The target is the transcriptional regulator MraZ from a Chloroflexota bacterium: MGINGLNSHIYPINGAVMYFFGSFDYSIDARGRISLPARYRAAFINGAVIKESPDSCLELYTINGFETETSTRLGEHVSNRQKAGRQIRRNFLAGAFEVDLDSQGRILIPPQLRKLLGDEKNIAVIGCGDYVELWPQSIWENELKKQENLDE

The starting design is a 65-residue minibinder: DEEFEKIVRKTAKILVEVPEPETPVVAIQRFSELFNQGILNDKNEEEFAKQLIREYRKLKKEKEQ

Modelled complex:
């Protein structure tokens, strides 16, 4: 991957797009705002969607990434003709909120989602390819420790 | 300075003109190009991103008028 002198940094426009790499530590302020790495901000310049995860984190998507995730998740597993399918759609979509960057490049975490981060100010910002995860730092550290200790 | 601001404005114009689903991909590709050219670096990427967001929103609002 690039070892042969080839520079491969081109992201496909019409396929799976992988913009988010790495992990970063940022602080959430008292009003619920958090900065993002400068290059992640560029991907969210026309807005983003934030929602709770089945895990102990928040998920941050580009608008198009959320539309793709919605289509994949709901189109494959549920039918609108069934009560169960309509309930799954409501639960998934009702927990998602549009957010924008402010003039300082921060997002405001909706109040409905802040309790999932608890009182912790330190947030791990984790690139997951086509979306970003926001974890309370202590919970993220525990997840890493669990992975390291599985064989012991 | 003037060259930095000119590149910010050009980048913002590019992003306003692409279809909205493509904006994130084009933005990331543009950042990569500017880094490879030495125009962006760790010292100025924060300021570039800040100015880009501001300019993009200005142009987007003008286009919607």
């Amino acid at each position: 991957m690039g070892i042969n002198g080839l520079n491969s940094h081109i992201y496909p426009i019409n396929g799976a797009v992988m913009y988010f790499f790495g992990s970063f530590d940022y602080s959430i302020d008292a009003r619920g705002r958090i900065s993002l790495p400068a290059r992640y901000r560029a991907a969210f310049i026309n807005g983003a969607v934030i929602k709770e995860s089945p895990d102990s984190c928040l998920e941050l998507y580009t608008i198009n990434g959320f539309e793709t995730e919605t289509s994949t998740r709901l189109g494959e597993h549920v039918s609108n003709r069934q009560k169960a399918g309509r309930q799954i759609r409501r639960n998934f979509l009702a927990g998602a909120f549009e957010v924008d960057l402010d003039s300082q490049g921060r997002i405001l975490i909706p109040p409905q989602l802040r309790k999932l981060l608890g009182d912790e100010k330190n947030i791990a910002v984790i690139g997951c390819g086509d979306y970003v995860e926001l974890w309370p730092q202590s919970i993220w550290e525990n997840e890493l420790k669990k992975q390291e200790n599985l064989d012991e | 300075d003037e060259e930095f601001e000119k590149i910010v404005r050009k980048t913002a114009k590019i992003l306003v003109e692409v279809p909205e689903p493509e904006t994130p991909v084009v933005a990331i590709q543009r950042f990569s190009e500017l880094f490879n050219q030495g125009i962006l670096n760790d010292k100025n990427e924060e300021e570039f991103a800040k100015q880009l967001i501001r300019e993009y929103r200005k142009l987007k609002k003008e286009k919607e008028q």

The site on MraZ includes a helical stretch from Ala38 to Ala43, strand residues such as Ile10 and Pro12, and loops carrying Ile45, Asn46 and Leu101 through Gly105. Every structure and every judgment of binding here is computed, not measured. Each mutant is compared with the parent sequence, meaning the best design so far. At the outset, that is the starting design, which has no reliable modelled pose.

## Mutant 1: V25E

We begin with V25E, which puts a charge in the binder's second helix. Without a reliable pose, we cannot say what Val25 touches. The swap is predicted to be neutral. The mutant also fails to settle on the target, and the parent sequence stays.

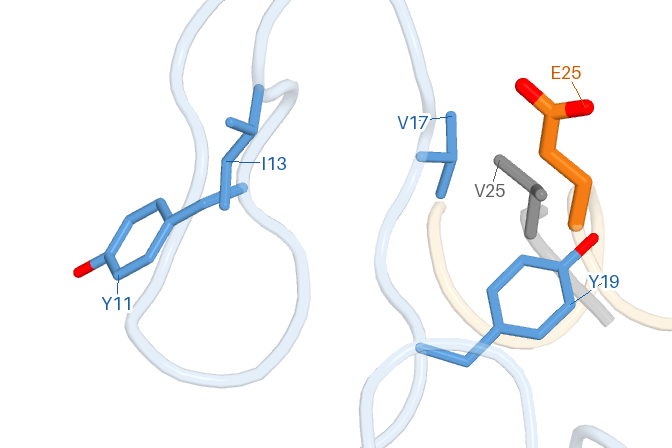
The V25E swap with target Tyr11, Ile13, Val17 and Tyr19, showing the old side chain in gray, the new one in orange and target residues in blue. The close-ups each come from a single predicted structure, whose polar contacts are dashed; the discussion ignores those that don't recur across predictions.

## Mutant 2: P21R and A49S

Next come P21R in the second helix and A49S in the third, neither with known contacts. Together they are expected to enhance affinity. A pose emerges, with Arg21 hydrogen bonding to target Asn64 and Ser49 resting against target Ala38. Either swap could be responsible, and both are carried forward.

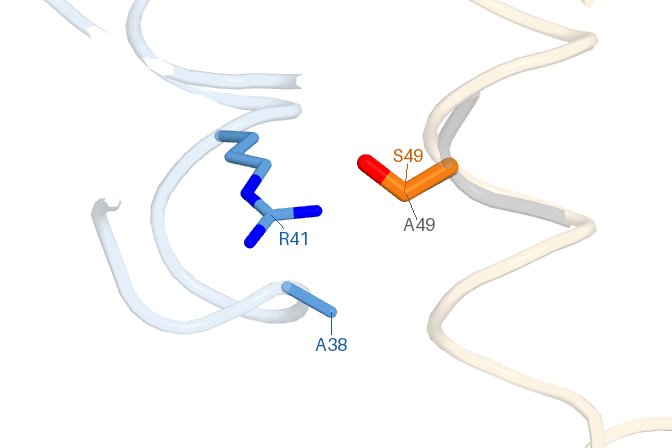
The A49S swap with target Ala38 and Arg41.

## Mutant 3: E20A

E20A trims a glutamate whose backbone hydrogen bonds to target Asn46. The result is a predicted gain, and Ala20 joins the parent sequence. The backbone bond survives, while binder Arg21 loses its bond to target Asn64 and binder Pro24 leaves target Tyr19. These contacts don't explain the gain, though alanine may suit the helix better.

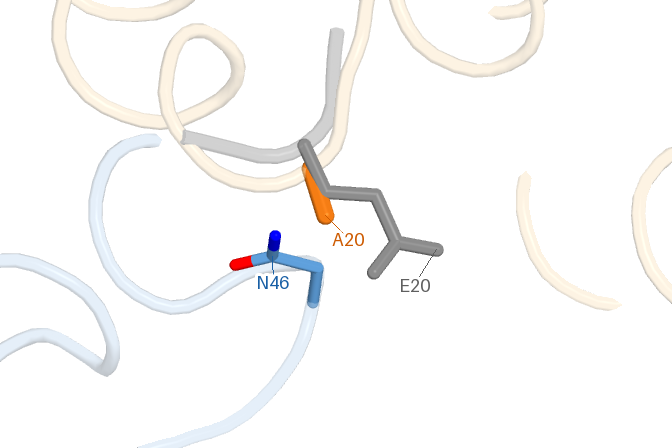
The E20A swap with target Asn46.

## Mutant 4: P24T and I53K

Now we pair P24T with I53K. Binder Pro24 lies against target Ala43, Thr62 and Asn64, and binder Ile53 against target Ile45 and Leu101. The pair is predicted to weaken binding severely and is discarded. No dependable pose remains. Both swaps make a packing residue more polar, so this mutant alone cannot apportion the loss.

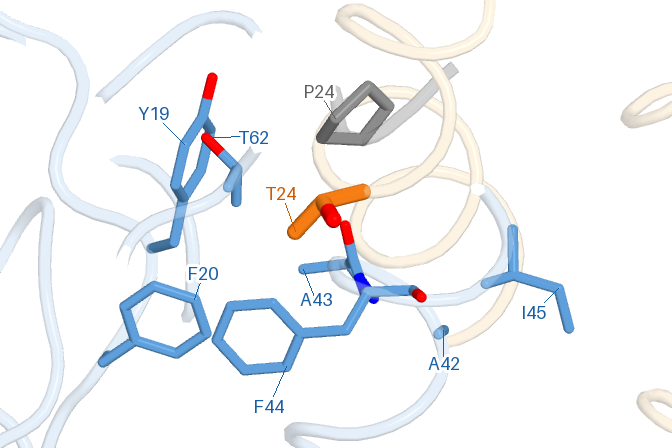
The P24T swap, laid onto the parent's pose, with target Tyr19, Ala43 and Thr62 among the residues drawn.

## Mutant 5: I53K

Here is I53K by itself, again replacing the isoleucine that meets target Ile45 and Leu101. We get a large predicted loss, and the parent sequence stands. The pose dissolves once more, probably because a charged lysine is a poor partner for that hydrophobic patch. This swap is enough to account for the previous result, leaving the effect of P24T unknown.

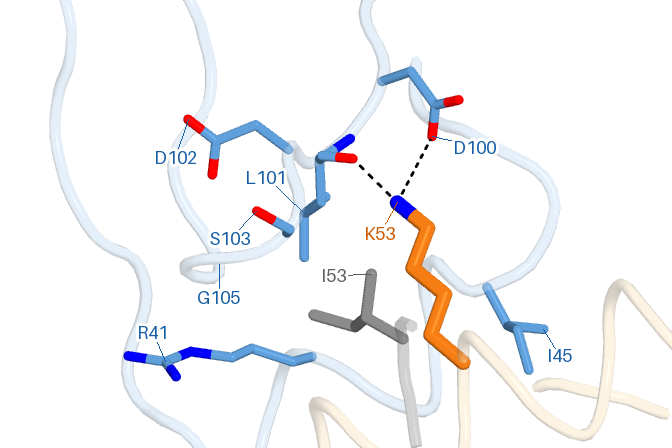
The I53K swap with target Arg41, Ile45, Leu101 and neighboring loop residues.

## Mutant 6: E46Y

Binder Glu46 forms a salt bridge with target Arg41, and E46Y exchanges it for an uncharged aromatic residue. This is expected to reduce affinity sharply, so Glu46 stays. The mutant has no trustworthy pose. The charge pair likely helps anchor the third helix, although tyrosine's bulk could also contribute to the loss.

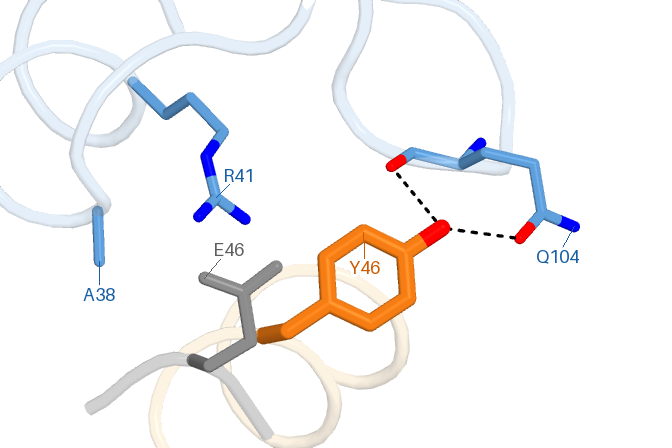
The E46Y swap with target Ala38, Arg41 and Gln104.

## Mutant 7: I28V

I28V removes one carbon from a side chain that touches target Ile10, Tyr19 and Ala43. The swap is predicted to boost binding, and we carry it forward. Val28 keeps Tyr19 and Ala43 and trades Ile10 for target Ala42, while binder Ser49 comes off target Ala38. Perhaps a smaller, still hydrophobic group lets the helix sit more snugly against those alanines.

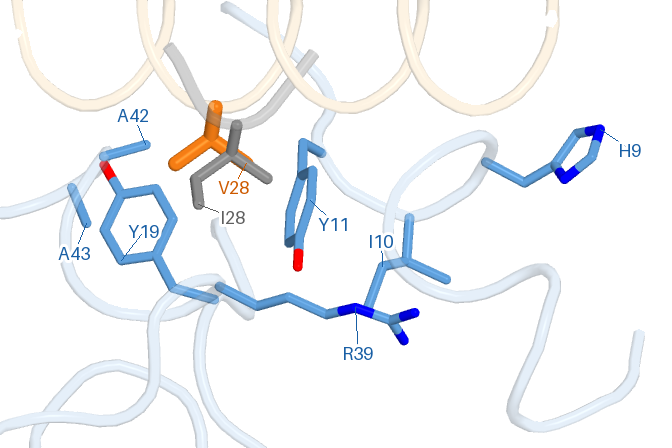
The I28V swap with target Ile10, Tyr19, Ala42 and Ala43 among the residues drawn.

## Mutant 8: S32P

With S32P, we replace a serine that hydrogen bonds to the backbone of target Ser8. The change is predicted to be deleterious and is dropped. Pro32 finds no consistent partner. Binder Arg54 also leaves target Ser103, while binder Ser49 gains packing on target Ala38 and Arg41. Losing the serine's bond is a plausible cause, and proline may distort the helix too.

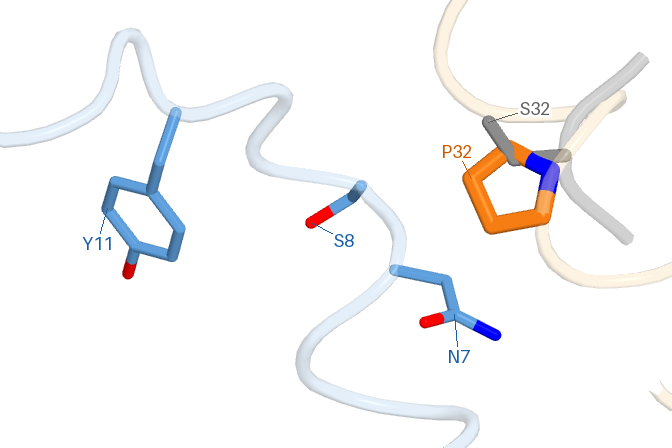
The S32P swap with target Asn7, Ser8 and Tyr11.

## Mutant 9: I53V

I53V shortens the binder residue lying on target Ile45 and Leu101. It is predicted to diminish binding, so we keep isoleucine. Val53 still reaches both partners. Elsewhere, binder Lys50 loses its hydrogen bond to target Gln104, and binder Ser49 picks up target Ala38. Valine preserves the hydrophobic character that lysine lacks, but probably fills the patch less completely than isoleucine.

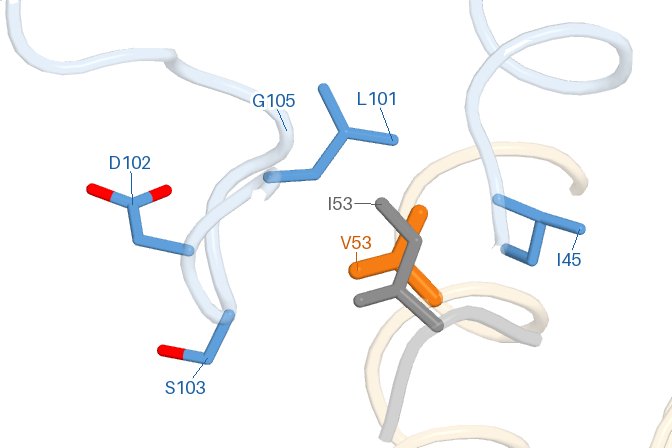
The I53V swap with target Ile45, Leu101, Asp102, Ser103 and Gly105.

## Mutant 10: V28S

V28S puts a small polar residue where valine contacts target Tyr19, Ala42 and Ala43. The outcome is a predicted loss, and Val28 remains. Ser28 only grazes Tyr19. Binder Thr23 and Tyr56 gain hydrogen bonds to target Asn46, but binder Ala20 loses its own, and binder Ile53 lifts off its hydrophobic patch. Position 28 seems to need enough nonpolar bulk to seat the binder.

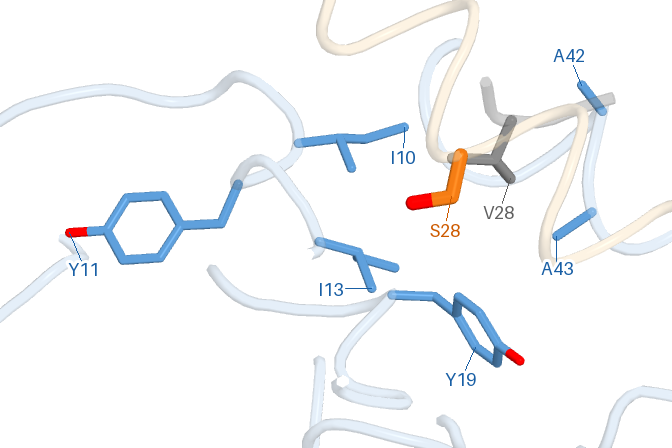
The V28S swap with target Ile10, Tyr19, Ala42 and Ala43 among the residues drawn.

## Mutant 11: L52F

Binder Leu52 makes only glancing contact with target Ile45, and L52F enlarges it to a ring. Predicted affinity is essentially unchanged, and so the parent sequence stays. Phe52 reaches target Ala42 and the pose shifts. Among other changes, binder Ile53 gains target Arg41, while binder Val28 loses target Ala43. The gains and losses appear to cancel.

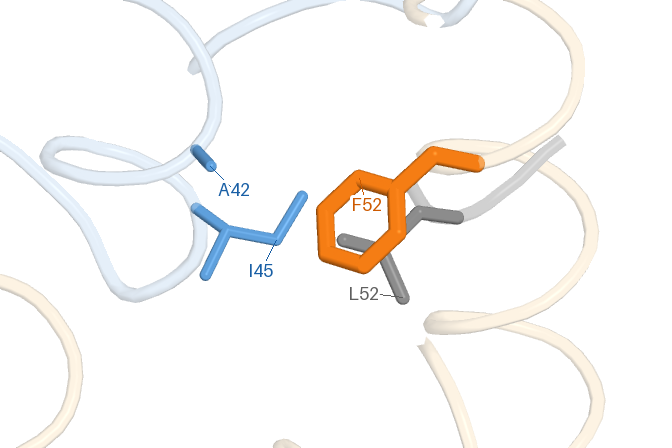
The L52F swap with target Ala42 and Ile45.

## Mutant 12: T23Q and S32Y

This mutant combines T23Q and S32Y. Binder Thr23 rests on target Asn46, and binder Ser32 bonds to the backbone of target Ser8. The combination is expected to reduce affinity, and neither swap is kept. Gln23 hardly meets Asn46, while Tyr32 packs against target Ile10 without the serine's bond. Binder Arg54 and Tyr56 lose packing as well. Either swap could be the cause.

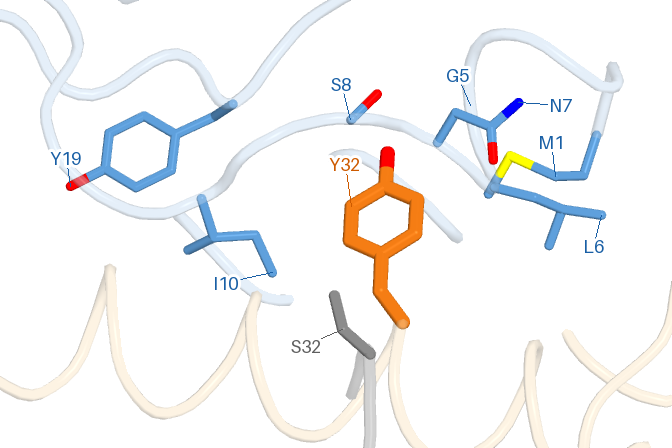
The S32Y swap with target Asn7, Ser8, Ile10 and Tyr19 among the residues drawn.

## Mutant 13: S49T

S49T adds a methyl group to a serine that, in the current parent sequence, hydrogen bonds to target Arg41. The swap is predicted to weaken binding and is set aside. Thr49 touches Arg41 but makes no hydrogen bond. Threonine still has a hydroxyl, so its branching may keep that group from lining up with the arginine.

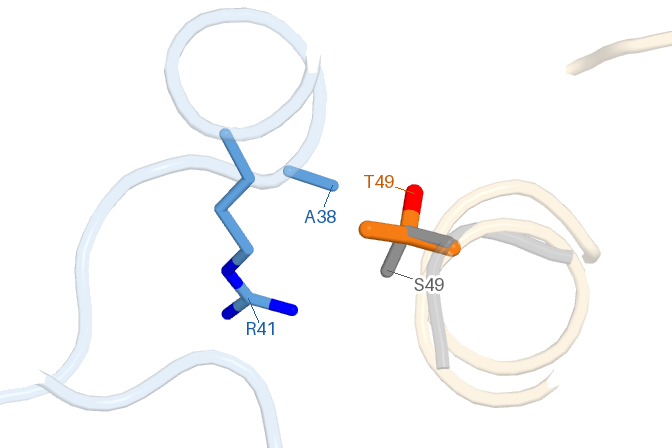
The S49T swap with target Ala38 and Arg41.

## Mutant 14: E45K

E45K reverses the charge of a glutamate that lies on target Ala38 and forms a salt bridge with target Arg39. It is predicted to be strongly deleterious, so Glu45 stays. Lys45 keeps the Ala38 contact, but the salt bridge is gone. Most likely, attraction to the arginine has turned into repulsion.

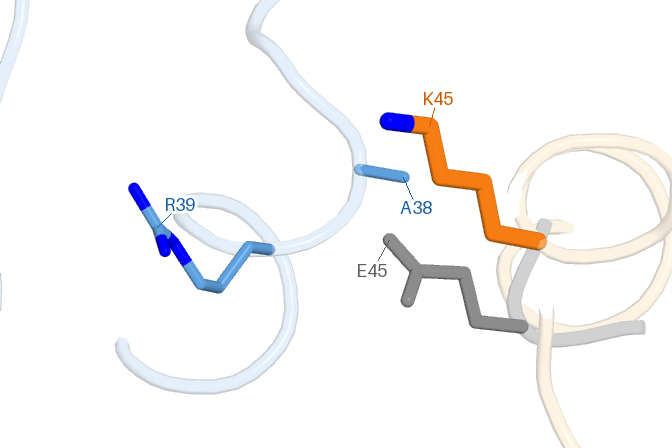
The E45K swap with target Ala38 and Arg39.

## Mutant 15: S32I and R54Y

Now we take S32I with R54Y. Binder Ser32 has its bond to the target Ser8 backbone, and binder Arg54 leans on target Ser103. We see a predicted loss and keep the parent sequence. Ile32 packs against target Ile10, and Tyr54 has no lasting contact. The swaps cannot be separated, though every replacement of Ser32 so far gives up the same bond and comes with a predicted loss.

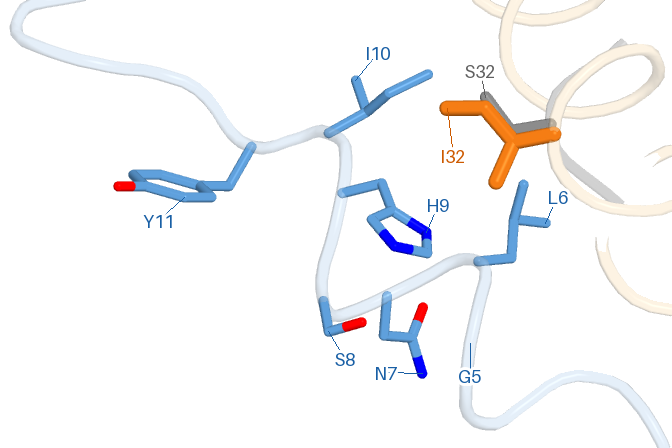
The S32I swap with target Asn7, Ser8 and Ile10 among the residues drawn.

## Mutant 16: K50L

Binder Lys50 both packs against and hydrogen bonds to target Gln104, and K50L makes it nonpolar. This is predicted to strengthen binding, and Leu50 enters the parent sequence. Leucine keeps the packing without the bond, while binder Arg54 gains a hydrogen bond to the backbone of target Ser103. That new bond may help, as may removing a positive charge near target Arg41.

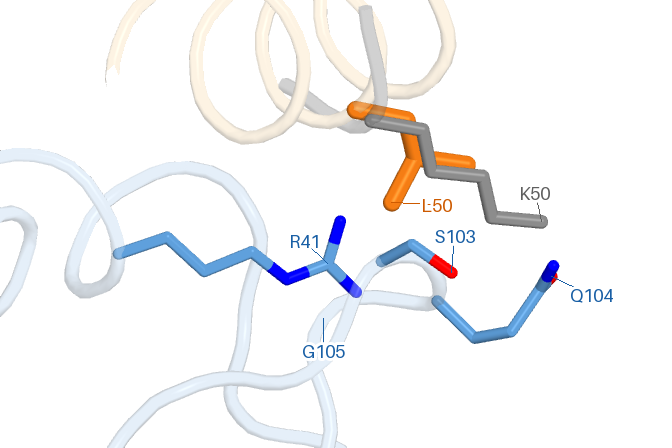
The K50L swap with target Arg41, Ser103, Gln104 and Gly105.

## Mutant 17: V25E

We return to V25E, now in a parent sequence where Val25 contacts target Pro12 and Ala16. The swap is predicted to be neutral and is not kept. Glu25 merely brushes target Tyr19, and binder Val28 moves from target Met18 to Tyr19. The valine's packing apparently contributes little, or the adjustment next door makes up for it.

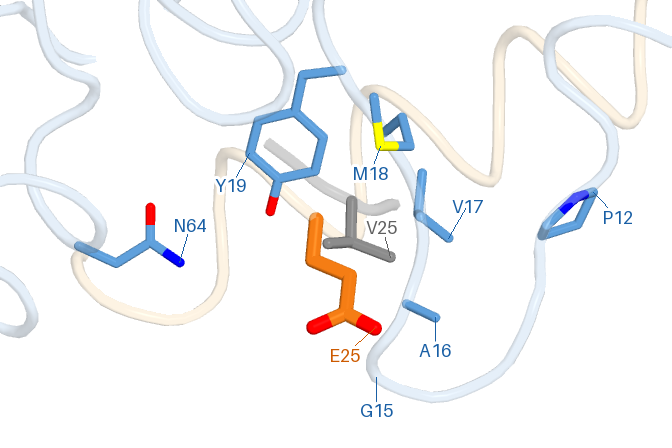
The V25E swap with target Pro12, Ala16, Met18 and Tyr19 among the residues drawn.

## What MraZ wants from a binder

The best design overall is mutant 16, carrying E20A, P21R, I28V, A49S and K50L: DEEFEKIVRKTAKILVEVPARETPVVAVQRFSELFNQGILNDKNEEEFSLQLIREYRKLKKEKEQ

It has a confidently modelled interface and is expected to bind far more strongly than the starting design.

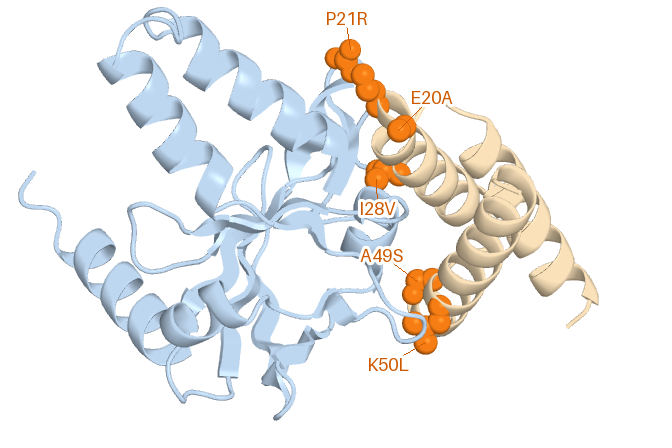
The whole final complex, with the target in pale blue, the binder in pale orange and side chains that differ from the start as orange spheres.

On the binder's third helix, the predictions favor acidic residues facing the target's arginines: Glu45 for Arg39 and Glu46 for Arg41. Binder Asp42 also pairs with Arg39, though it is never varied here. Serine at 49 suits target Arg41 better than threonine. Position 53 does best with isoleucine against target Ile45 and Leu101, and position 50 with leucine against target Gln104. Binder Arg54 and Arg57 bond to the backbone of the same target loop.

On the second helix, the predictions favor a compact hydrophobic residue at 28, where valine meets target Ile10, Met18, Ala42 and Ala43. Alanine is preferred to glutamate at 20, whose backbone bonds to target Asn46. Binder Arg21 reaches target Asn64 and Glu67, but its contribution is never isolated. Serine remains the safest choice at 32, even though its hydrogen bond is not among the final model's contacts. Positions 25 and 52 tolerate the swaps tried.

Above all, the predictions argue against lysine at 53 and against giving up the glutamates at 45 and 46. They also disfavor serine at 28, valine at 53 and proline at 32.